# Shaping a minibinder against aspartate racemase

Let us begin with a histidine. It sits on a helix of aspartate racemase from Thermococcus sp., offering a hydrogen-bonding ring amid greasy side chains. That patch and its positively charged surroundings are the site for our 67-residue minibinder.

The target: MPERVIGILGGMGPLATADLFRRIVEKTPAKRDQDHPRIIIYNNPKIPDRTAFILGNGPDPRPELITSARKLEECGADFIIMPCNTAHFFAGTIQSSVIYPLVSMIEETAKRIEEMGLRKVGLLATDGTIKGMVYHRALLKRGIHIAVPNKKDQGLVMKAIYEGVKAGNLELGRELLLKVAKKLERRSEGIIAGCTEVSVVLKPGDLTVPLIDPMDVIAERAVKLALGVEDF

The starting binder: MNLDNYENKEIAEYLIDLLDLLLEVRPDVTKEDAKEMAKFFYGDDDDDDDEQVKFLFEVVDEFWKQR

The two are predicted to dock like this:
Amino acid sequence: MPERVIGILGGMGPLATADLFRRIVEKTPAKRDQDHPRIIIYNNPKIPDRTAFILGNGPDPRPELITSARKLEECGADFIIMPCNTAHFFAGTIQSSVIYPLVSMIEETAKRIEEMGLRKVGLLATDGTIKGMVYHRALLKRGIHIAVPNKKDQGLVMKAIYEGVKAGNLELGRELLLKVAKKLERRSEGIIAGCTEVSVVLKPGDLTVPLIDPMDVIAERAVKLALGVEDF
Amino acid sequence: MNLDNYENKEIAEYLIDLLDLLLEVRPDVTKEDAKEMAKFFYGDDDDDDDEQVKFLFEVVDEFWKQR
Repeated sequence: MPERVIGILGGMGPLATADLFRRIVEKTPAKRDQDHPRIIIYNNPKIPDRTAFILGNGPDPRPELITSARKLEECGADFIIMPCNTAHFFAGTIQSSVIYPLVSMIEETAKRIEEMGLRKVGLLATDGTIKGMVYHRALLKRGIHIAVPNKKDQGLVMKAIYEGVKAGNLELGRELLLKVAKKLERRSEGIIAGCTEVSVVLKPGDLTVPLIDPMDVIAERAVKLALGVEDF
Repeated sequence: MNLDNYENKEIAEYLIDLLDLLLEVRPDVTKEDAKEMAKFFYGDDDDDDDEQVKFLFEVVDEFWKQR
């Protein structure tokens, strides 16, 4: 199969964009630089906040998302990936605006969960990702059920993200996320690390069920698509 | 269905959105399958409240009547 150029629609946030780039490089089976795929990154931190818009409190990010996707296509990207769970709320709109595929981190994660034979998964994510139903369509169409934390525990997840990890208190973030994850895993066959802050402080060995990290899933998929090992 | 409790209203709204989506993507799903989803989607197994499960089933029952 032909090799392809990876387009990264980034800036949501910039650290997650850098992290995805690093993961792609590290996961590429390469003996020399020339074995690596071409990657185009449009790091656009000016895209309005996705969660704020979904919750009714911010400007519409769609114009900037569409413009950014089109720039990647014009620069020669053969497919587009987005290192942002919440941005996939707009995936249909973005895909309709471009000719080349938007490869959904959400859909690829759902496929991985299905391939693992999991039928029941817990989601650790922000209120925006849950309210926006970002994972729900992809998982339900595959017969995979989602558990979200109850209201009290979701409050702890939000505290862990914003007062913990984002505020530089990784120990508080880990404590609270682990507490919620330990309860949620009892109902679940796997846990989705549905935002970057969860991935920072939770590791696979912390749980008795698989910890599914969408950033790893999309990085692995992107490498295989770019090297011509897999098709869409 | 009793939506006087504010938390129950929020739970019911989320479940209704989830049921709409479930039927959109899997239109042949049964009411029994939808109730199984309703038991799973919120909270945890060990602390399941029989009253909360009954409430969730009432939401599914009412939703199914309106199909």

Every structure and binding effect here comes from computation, and none is an experimental finding.

The binder's first helix lies against the target's Met133, His136 and Leu140. Its second helix meets the strand around His145, and an acidic loop then faces Lys183, Arg186 and Arg187. Throughout, residues numbered above 67 are the target's, and the rest are the binder's. Each trial makes one or more swaps in the parent sequence, the best design so far.

## The helices and the turn between them

Our first trial changes leucine 21 to glutamine, valine 25 to aspartate and methionine 37 to phenylalanine. Leu21 and Val25 cover the target helix around Leu140, while Met37 touches His145. In our computational screen, the combination is predicted to weaken binding greatly. No reliable pose emerges, plausibly because polar groups now face a greasy surface.

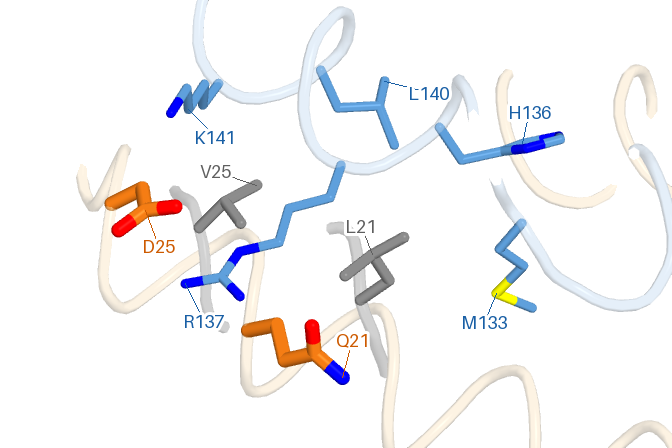
Valine 25 to aspartate and leucine 21 to glutamine near Leu140 and Lys141, with old side chains gray, new ones orange and target residues blue. Here and below, any dashes link polar atoms that lie close in one sampled model; the description keeps to bonds found in a majority of the models.

Next comes lysine 39 to tryptophan, where the backbone hydrogen-bonds to Arg187. The prediction labels this variant roughly affinity-preserving, so the parent sequence stays. The ring leans on Arg187, and the bond, which needs no particular side chain, survives.

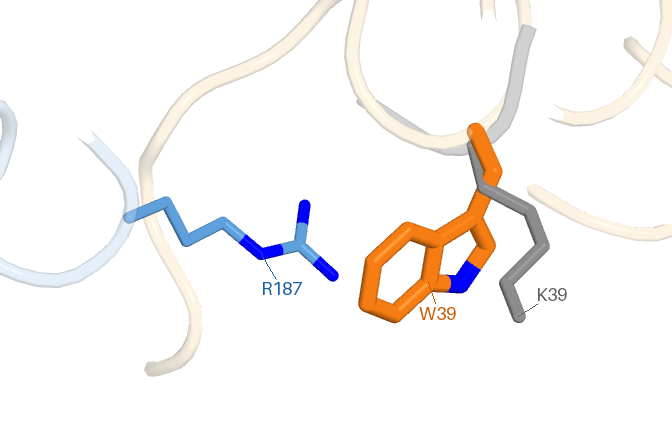
Lysine 39 to tryptophan beside Arg187.

Now we pair tyrosine 14 to leucine with valine 25 to aspartate. Tyr14 touches Ile130, Met133 and Val148 and hydrogen-bonds to His136; Val25 meets Leu140 and Lys141. The pair sharply weakens predicted binding, leaving no dependable pose. Either the missing ring or the added charge could be responsible.

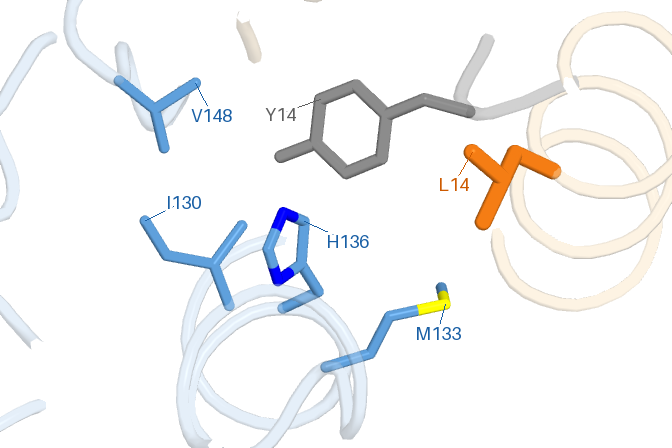
Tyrosine 14 to leucine among Ile130, Met133, His136 and Val148.

Take methionine 37 to arginine, at the contact with His145. By the model's estimate, it probably makes no difference to binding. Arginine still rests on His145, its long stem perhaps standing in for methionine.

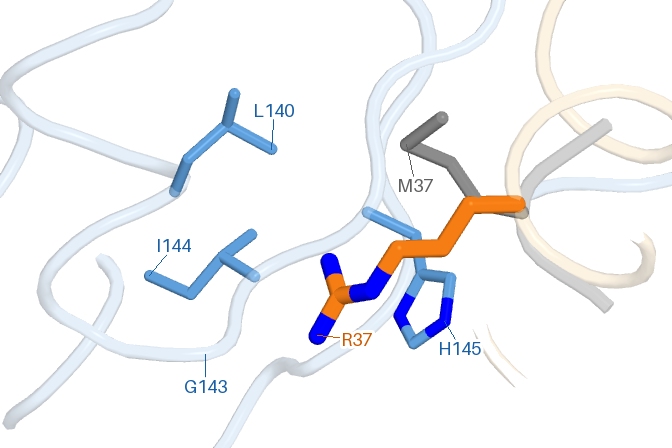
Methionine 37 to arginine near Leu140 and His145.

In the turn, Arg26 lies against Lys141. For arginine 26 to glutamine, the computed binding outlook is negative. Glutamine hydrogen-bonds to the Leu140 backbone, but Phe40 loses its packing along His145, Ile146 and Ala147, suggesting that the turn helps seat the second helix.

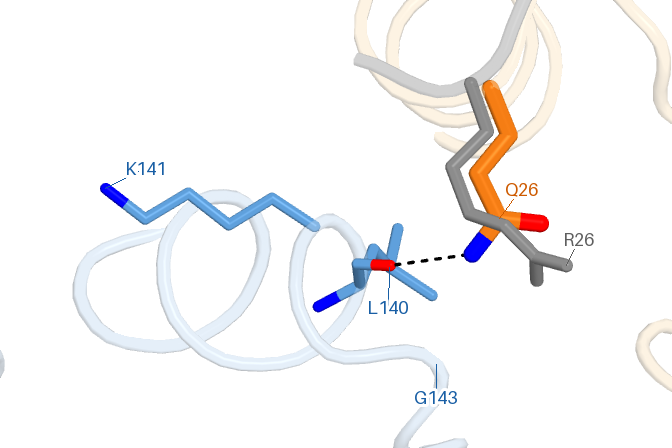
Arginine 26 to glutamine beside Leu140, Lys141 and Gly143.

## The acidic loop and the second helix

Asp46 forms a salt bridge with Arg186. The predicted binding outcome for aspartate 46 to tryptophan, against the parent sequence, is a large loss. The binder cannot be placed with confidence; a bulky neutral ring may be a poor substitute for an acid at this positive edge.

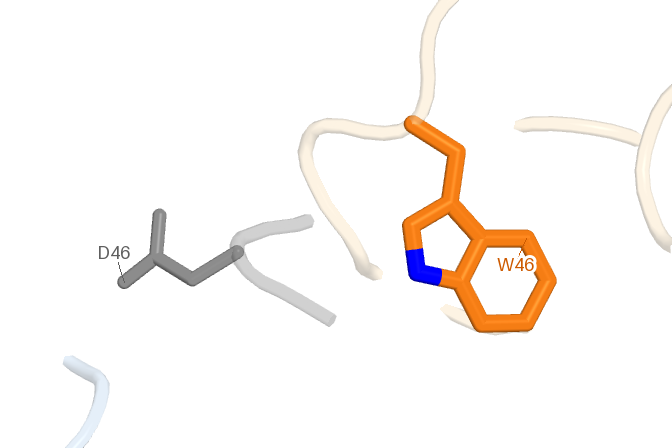
Aspartate 46 to tryptophan, with the old binder laid onto the new pose and no target residue near enough to draw.

We next combine glutamate 10 to serine with methionine 37 to glutamine. Glu10 pairs with Lys151, and Met37 touches His145. Our screen predicts essentially unchanged binding. The salt bridge goes, while Gln37 keeps His145, reaches Leu140 and hydrogen-bonds to the Ile146 backbone. The effects may cancel, or both may be small.

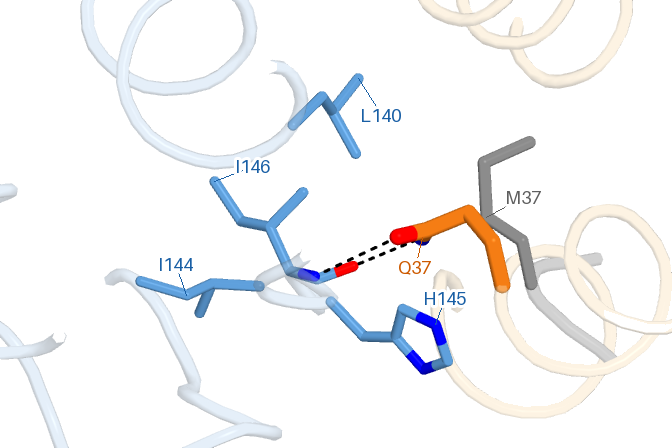
Methionine 37 to glutamine near Leu140, His145 and Ile146.

At the same His145 contact, we try methionine 37 to leucine. This variant is predicted to be affinity-enhancing, and it becomes the parent sequence. The contacts are unchanged and do not explain the gain, though a less flexible side chain may cost less to hold still.

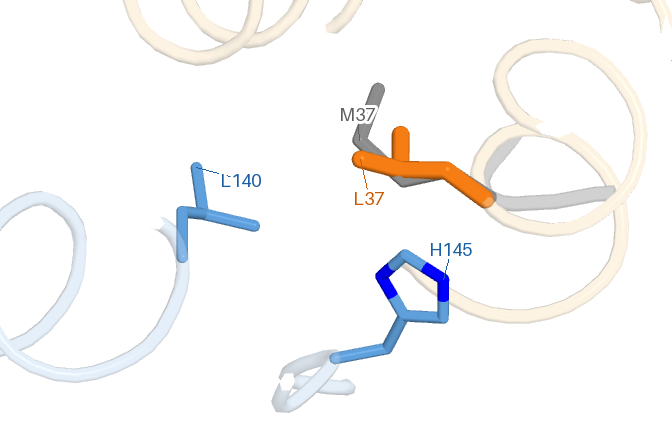
Methionine 37 to leucine beside Leu140 and His145.

Tyr42 rests on Asn150 and hydrogen-bonds to the Lys151 backbone. Swapping tyrosine 42 to phenylalanine has no appreciable effect on modelled binding, and we leave it behind. Phe42 makes no lasting contact, so the tyrosine's interactions look dispensable.

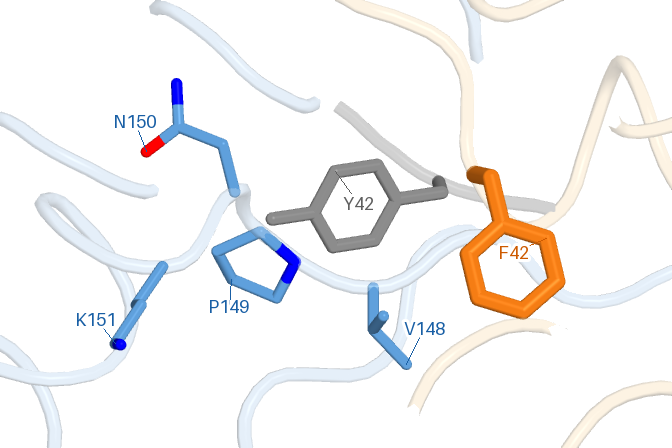
Tyrosine 42 to phenylalanine near Asn150 and Lys151.

## Across the binding face

Now consider arginine 26 to glutamine, lysine 39 to isoleucine and glutamine 66 to serine. Arg26 touches Lys141 and Gly143, the Lys39 backbone bonds to Arg187, and Gln66, in the third helix, has no steady partner. Together, the model says, they probably impair binding. Gln26 again finds the Leu140 backbone, and Ile39 only grazes Arg187. The result echoes the earlier glutamine swap at 26, though the others may contribute.

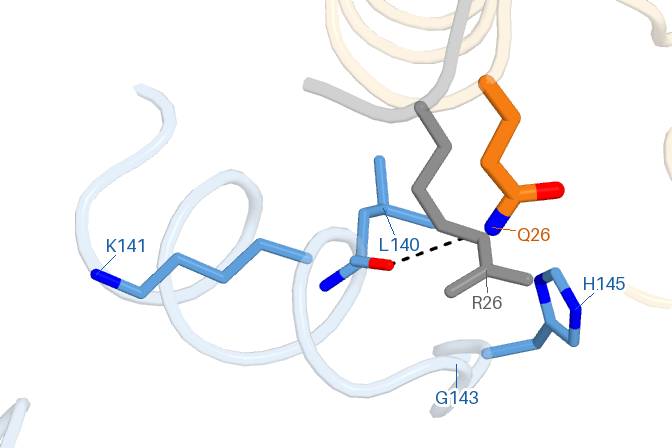
Arginine 26 to glutamine near Leu140, Lys141 and Gly143.

The next trial changes tyrosine 14 to phenylalanine, aspartate 17 to lysine and leucine 37 to histidine. Tyr14 bonds to His136, Asp17 brushes Met133, and Leu37 meets His145. The predicted binding outlook is positive, and all three swaps enter the parent sequence. Phe14 gives up the hydrogen bond but keeps its greasy neighbours, Lys17 settles on Met133, and His37 stays against His145. Better cover for Met133 may help, but this trial cannot divide the credit.

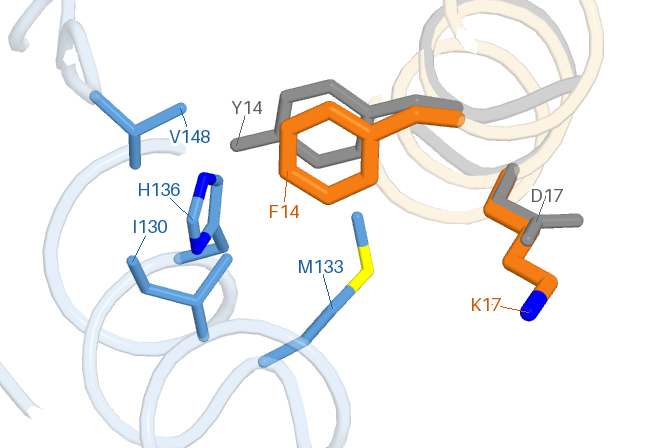
Tyrosine 14 to phenylalanine and aspartate 17 to lysine around Ile130, Met133 and His136.

With His37 on His145 and Asp45 now salt-bridged to Arg186, we try histidine 37 to asparagine plus aspartate 45 to tryptophan. Relative to the parent sequence, the computed outcome is a large loss. Asn37 scarcely reaches His145, and Trp45 trades the salt bridge for packing on Asn150 and a backbone hydrogen bond with Arg187. Both the shorter side chain and the lost charge are suspects.

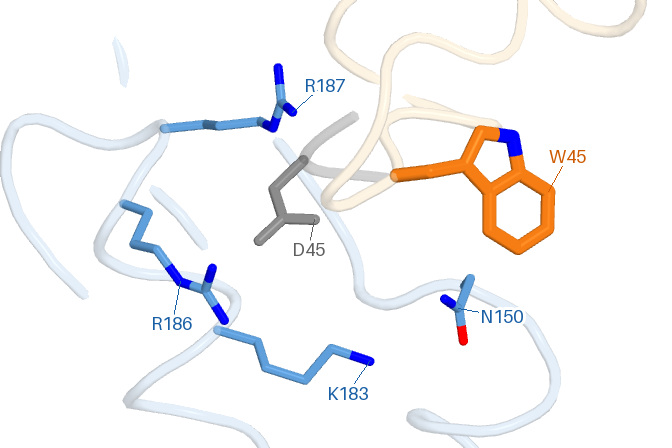
Aspartate 45 to tryptophan near Asn150, Arg186 and Arg187.

Phe14 sits among Ile130, Met133 and Val148. In our screen, phenylalanine 14 to tyrosine, on its own, is predicted to weaken binding. The His136 hydrogen bond returns, but Leu21 leaves Met133, and Lys39 and Phe40 lose their backbone bonds to Arg187. In this setting, the hydroxyl may not repay the cost of accommodating it.

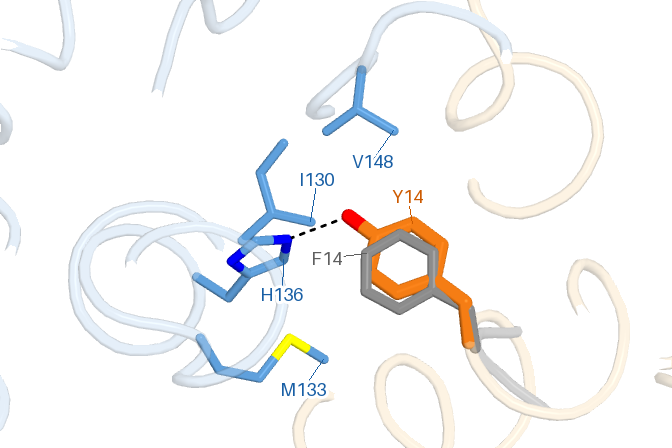
Phenylalanine 14 to tyrosine among Ile130, Met133, His136 and Val148.

Then come tyrosine 6 to proline, arginine 26 to glutamine and aspartate 45 to proline. Tyr6 has no stable contact, Arg26 meets Lys141 and Gly143, and Asp45 pairs with Arg186. As modelled, the set probably impairs binding. Gln26 bonds to the Leu140 backbone once more, and Pro45 rests on Arg187 without a salt bridge. Either change could hurt, as could a proline in the first helix.

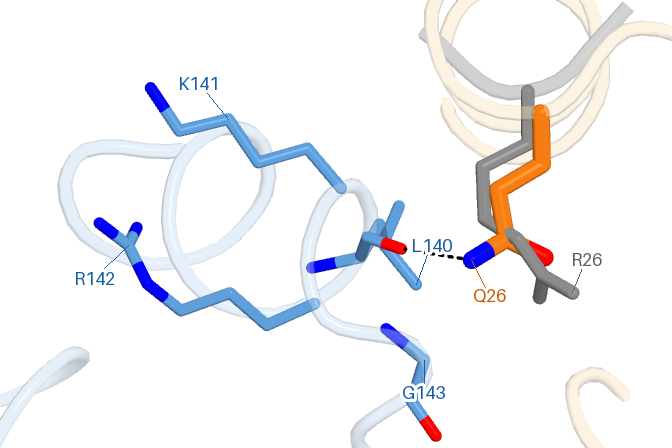
Arginine 26 to glutamine beside the stretch from Leu140 to Gly143.

## The target's strand and neighbouring helix

Here we swap leucine 18 to serine, phenylalanine 40 to methionine and phenylalanine 41 to leucine. Leu18 touches Leu140; Phe40 spreads over Lys120, Val121, His145, Ile146, Ala147 and Arg187; Phe41 bonds backbone to backbone with Val148. The computed binding outlook is strongly negative. Leu41 keeps that bond, but Met40 packs only against Lys120 and His145, and Ser18 hardly reaches the target. Lost hydrophobic coverage is a likely cause.

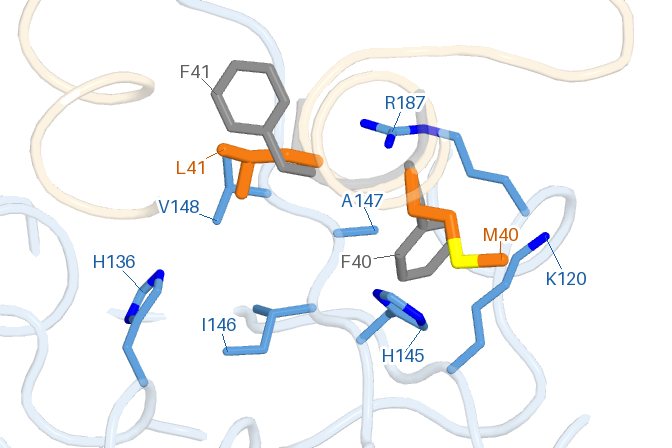
Phenylalanine 40 to methionine and phenylalanine 41 to leucine near Lys120, His145, Val148 and Arg187.

Next are leucine 21 to glutamate and glycine 43 to valine. Leu21 contacts Met133, His136, Arg137 and Leu140, while Gly43 shares a backbone bond with Val148. Compared with the parent sequence, the predicted outcome is a loss. Val43 adds contacts with Asn150 and Leu184, and Glu21 takes over Glu24's salt bridge to Arg137. Merely moving a salt bridge probably cannot repay the packing that position 21 loses on His136 and Leu140.

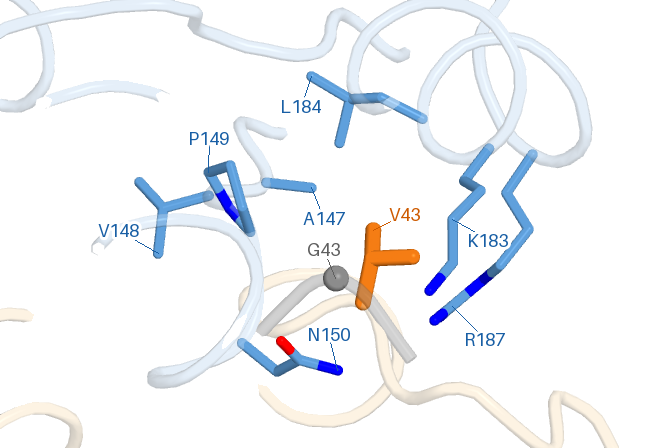
Glycine 43 to valine near Val148, Asn150 and Leu184.

Back at the contact with Lys141 and Gly143, we change arginine 26 to serine. This greatly weakens predicted binding. The binder adopts a different pose, with Ser26 just brushing Phe89, which again suggests that the long arginine helps hold the arrangement together.

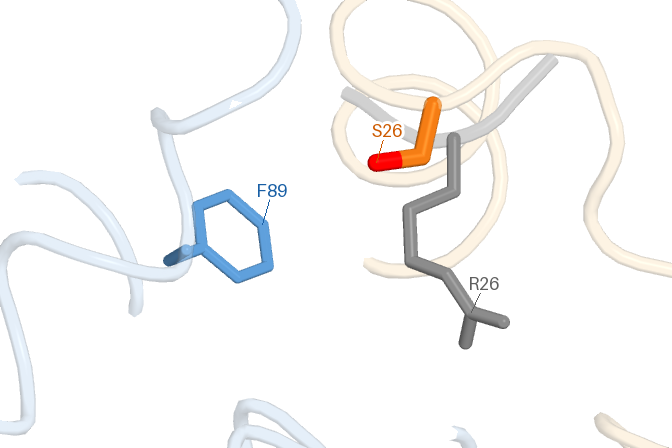
Arginine 26 to serine near Phe89, with the old binder laid onto the new pose.

Now we pair phenylalanine 14 to tyrosine with phenylalanine 41 to histidine. Phe14 touches Ile130, Met133 and Val148, and Phe41 offers only its backbone bond to Val148. By the model's estimate, the pair probably improves binding slightly, and both swaps are kept. Tyr14 hydrogen-bonds to His136 and the Ile130 backbone. His41 keeps the backbone bond, also bonds to His136, and packs against Ile146 and Val148. Since the tyrosine alone is unfavourable, His41 appears to make the difference, perhaps by completing a polar network around His136.

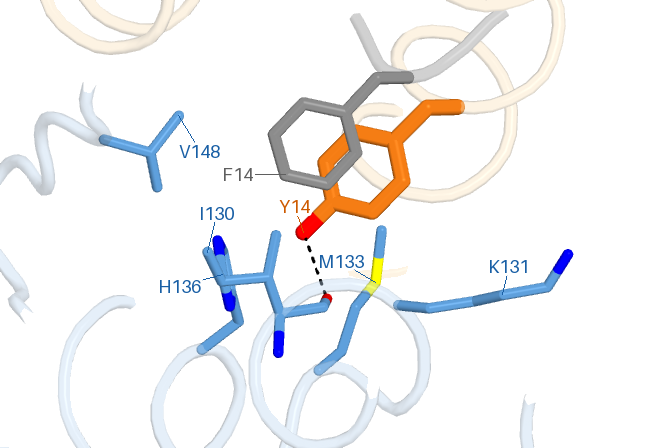
Phenylalanine 14 to tyrosine among Ile130, Lys131, Met133 and His136.

## The whole interface

That last variant is our best, with a confidently modelled interface and predicted binding far better than the start's. Its net swaps are aspartate 17 to lysine, methionine 37 to histidine and phenylalanine 41 to histidine.

The final binder: MNLDNYENKEIAEYLIKLLDLLLEVRPDVTKEDAKEHAKFHYGDDDDDDDEQVKFLFEVVDEFWKQR

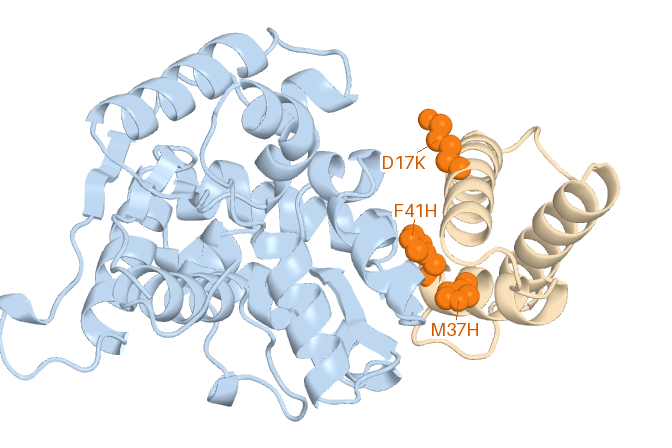
The final complex, with the target pale blue, the binder pale orange and side chains that differ from the start as orange spheres.

So what does this target want? The predictions favour a hydrophobic stripe of Leu18, Leu21, Leu22 and Val25 along the target helix, with Glu24 pairing with Arg137 and Lys17 lying on Met133. They favour arginine at 26 and a broad ring at 40 across the strands. Position 14 suits an aromatic residue: phenylalanine when 41 is phenylalanine or, slightly better, tyrosine with histidine at 41. Position 37 is more tolerant, with leucine or histidine against His145 in the improved designs.

The predictions argue against shortening Arg26 or replacing the loop's acids at 45 and 46 with tryptophan. They also disfavour polar residues in the stripe and smaller side chains at 14 and 40, although that evidence, like that for 45, comes from combined swaps. On this surface, a new hydrogen bond or salt bridge seems to help only when the packing around it survives.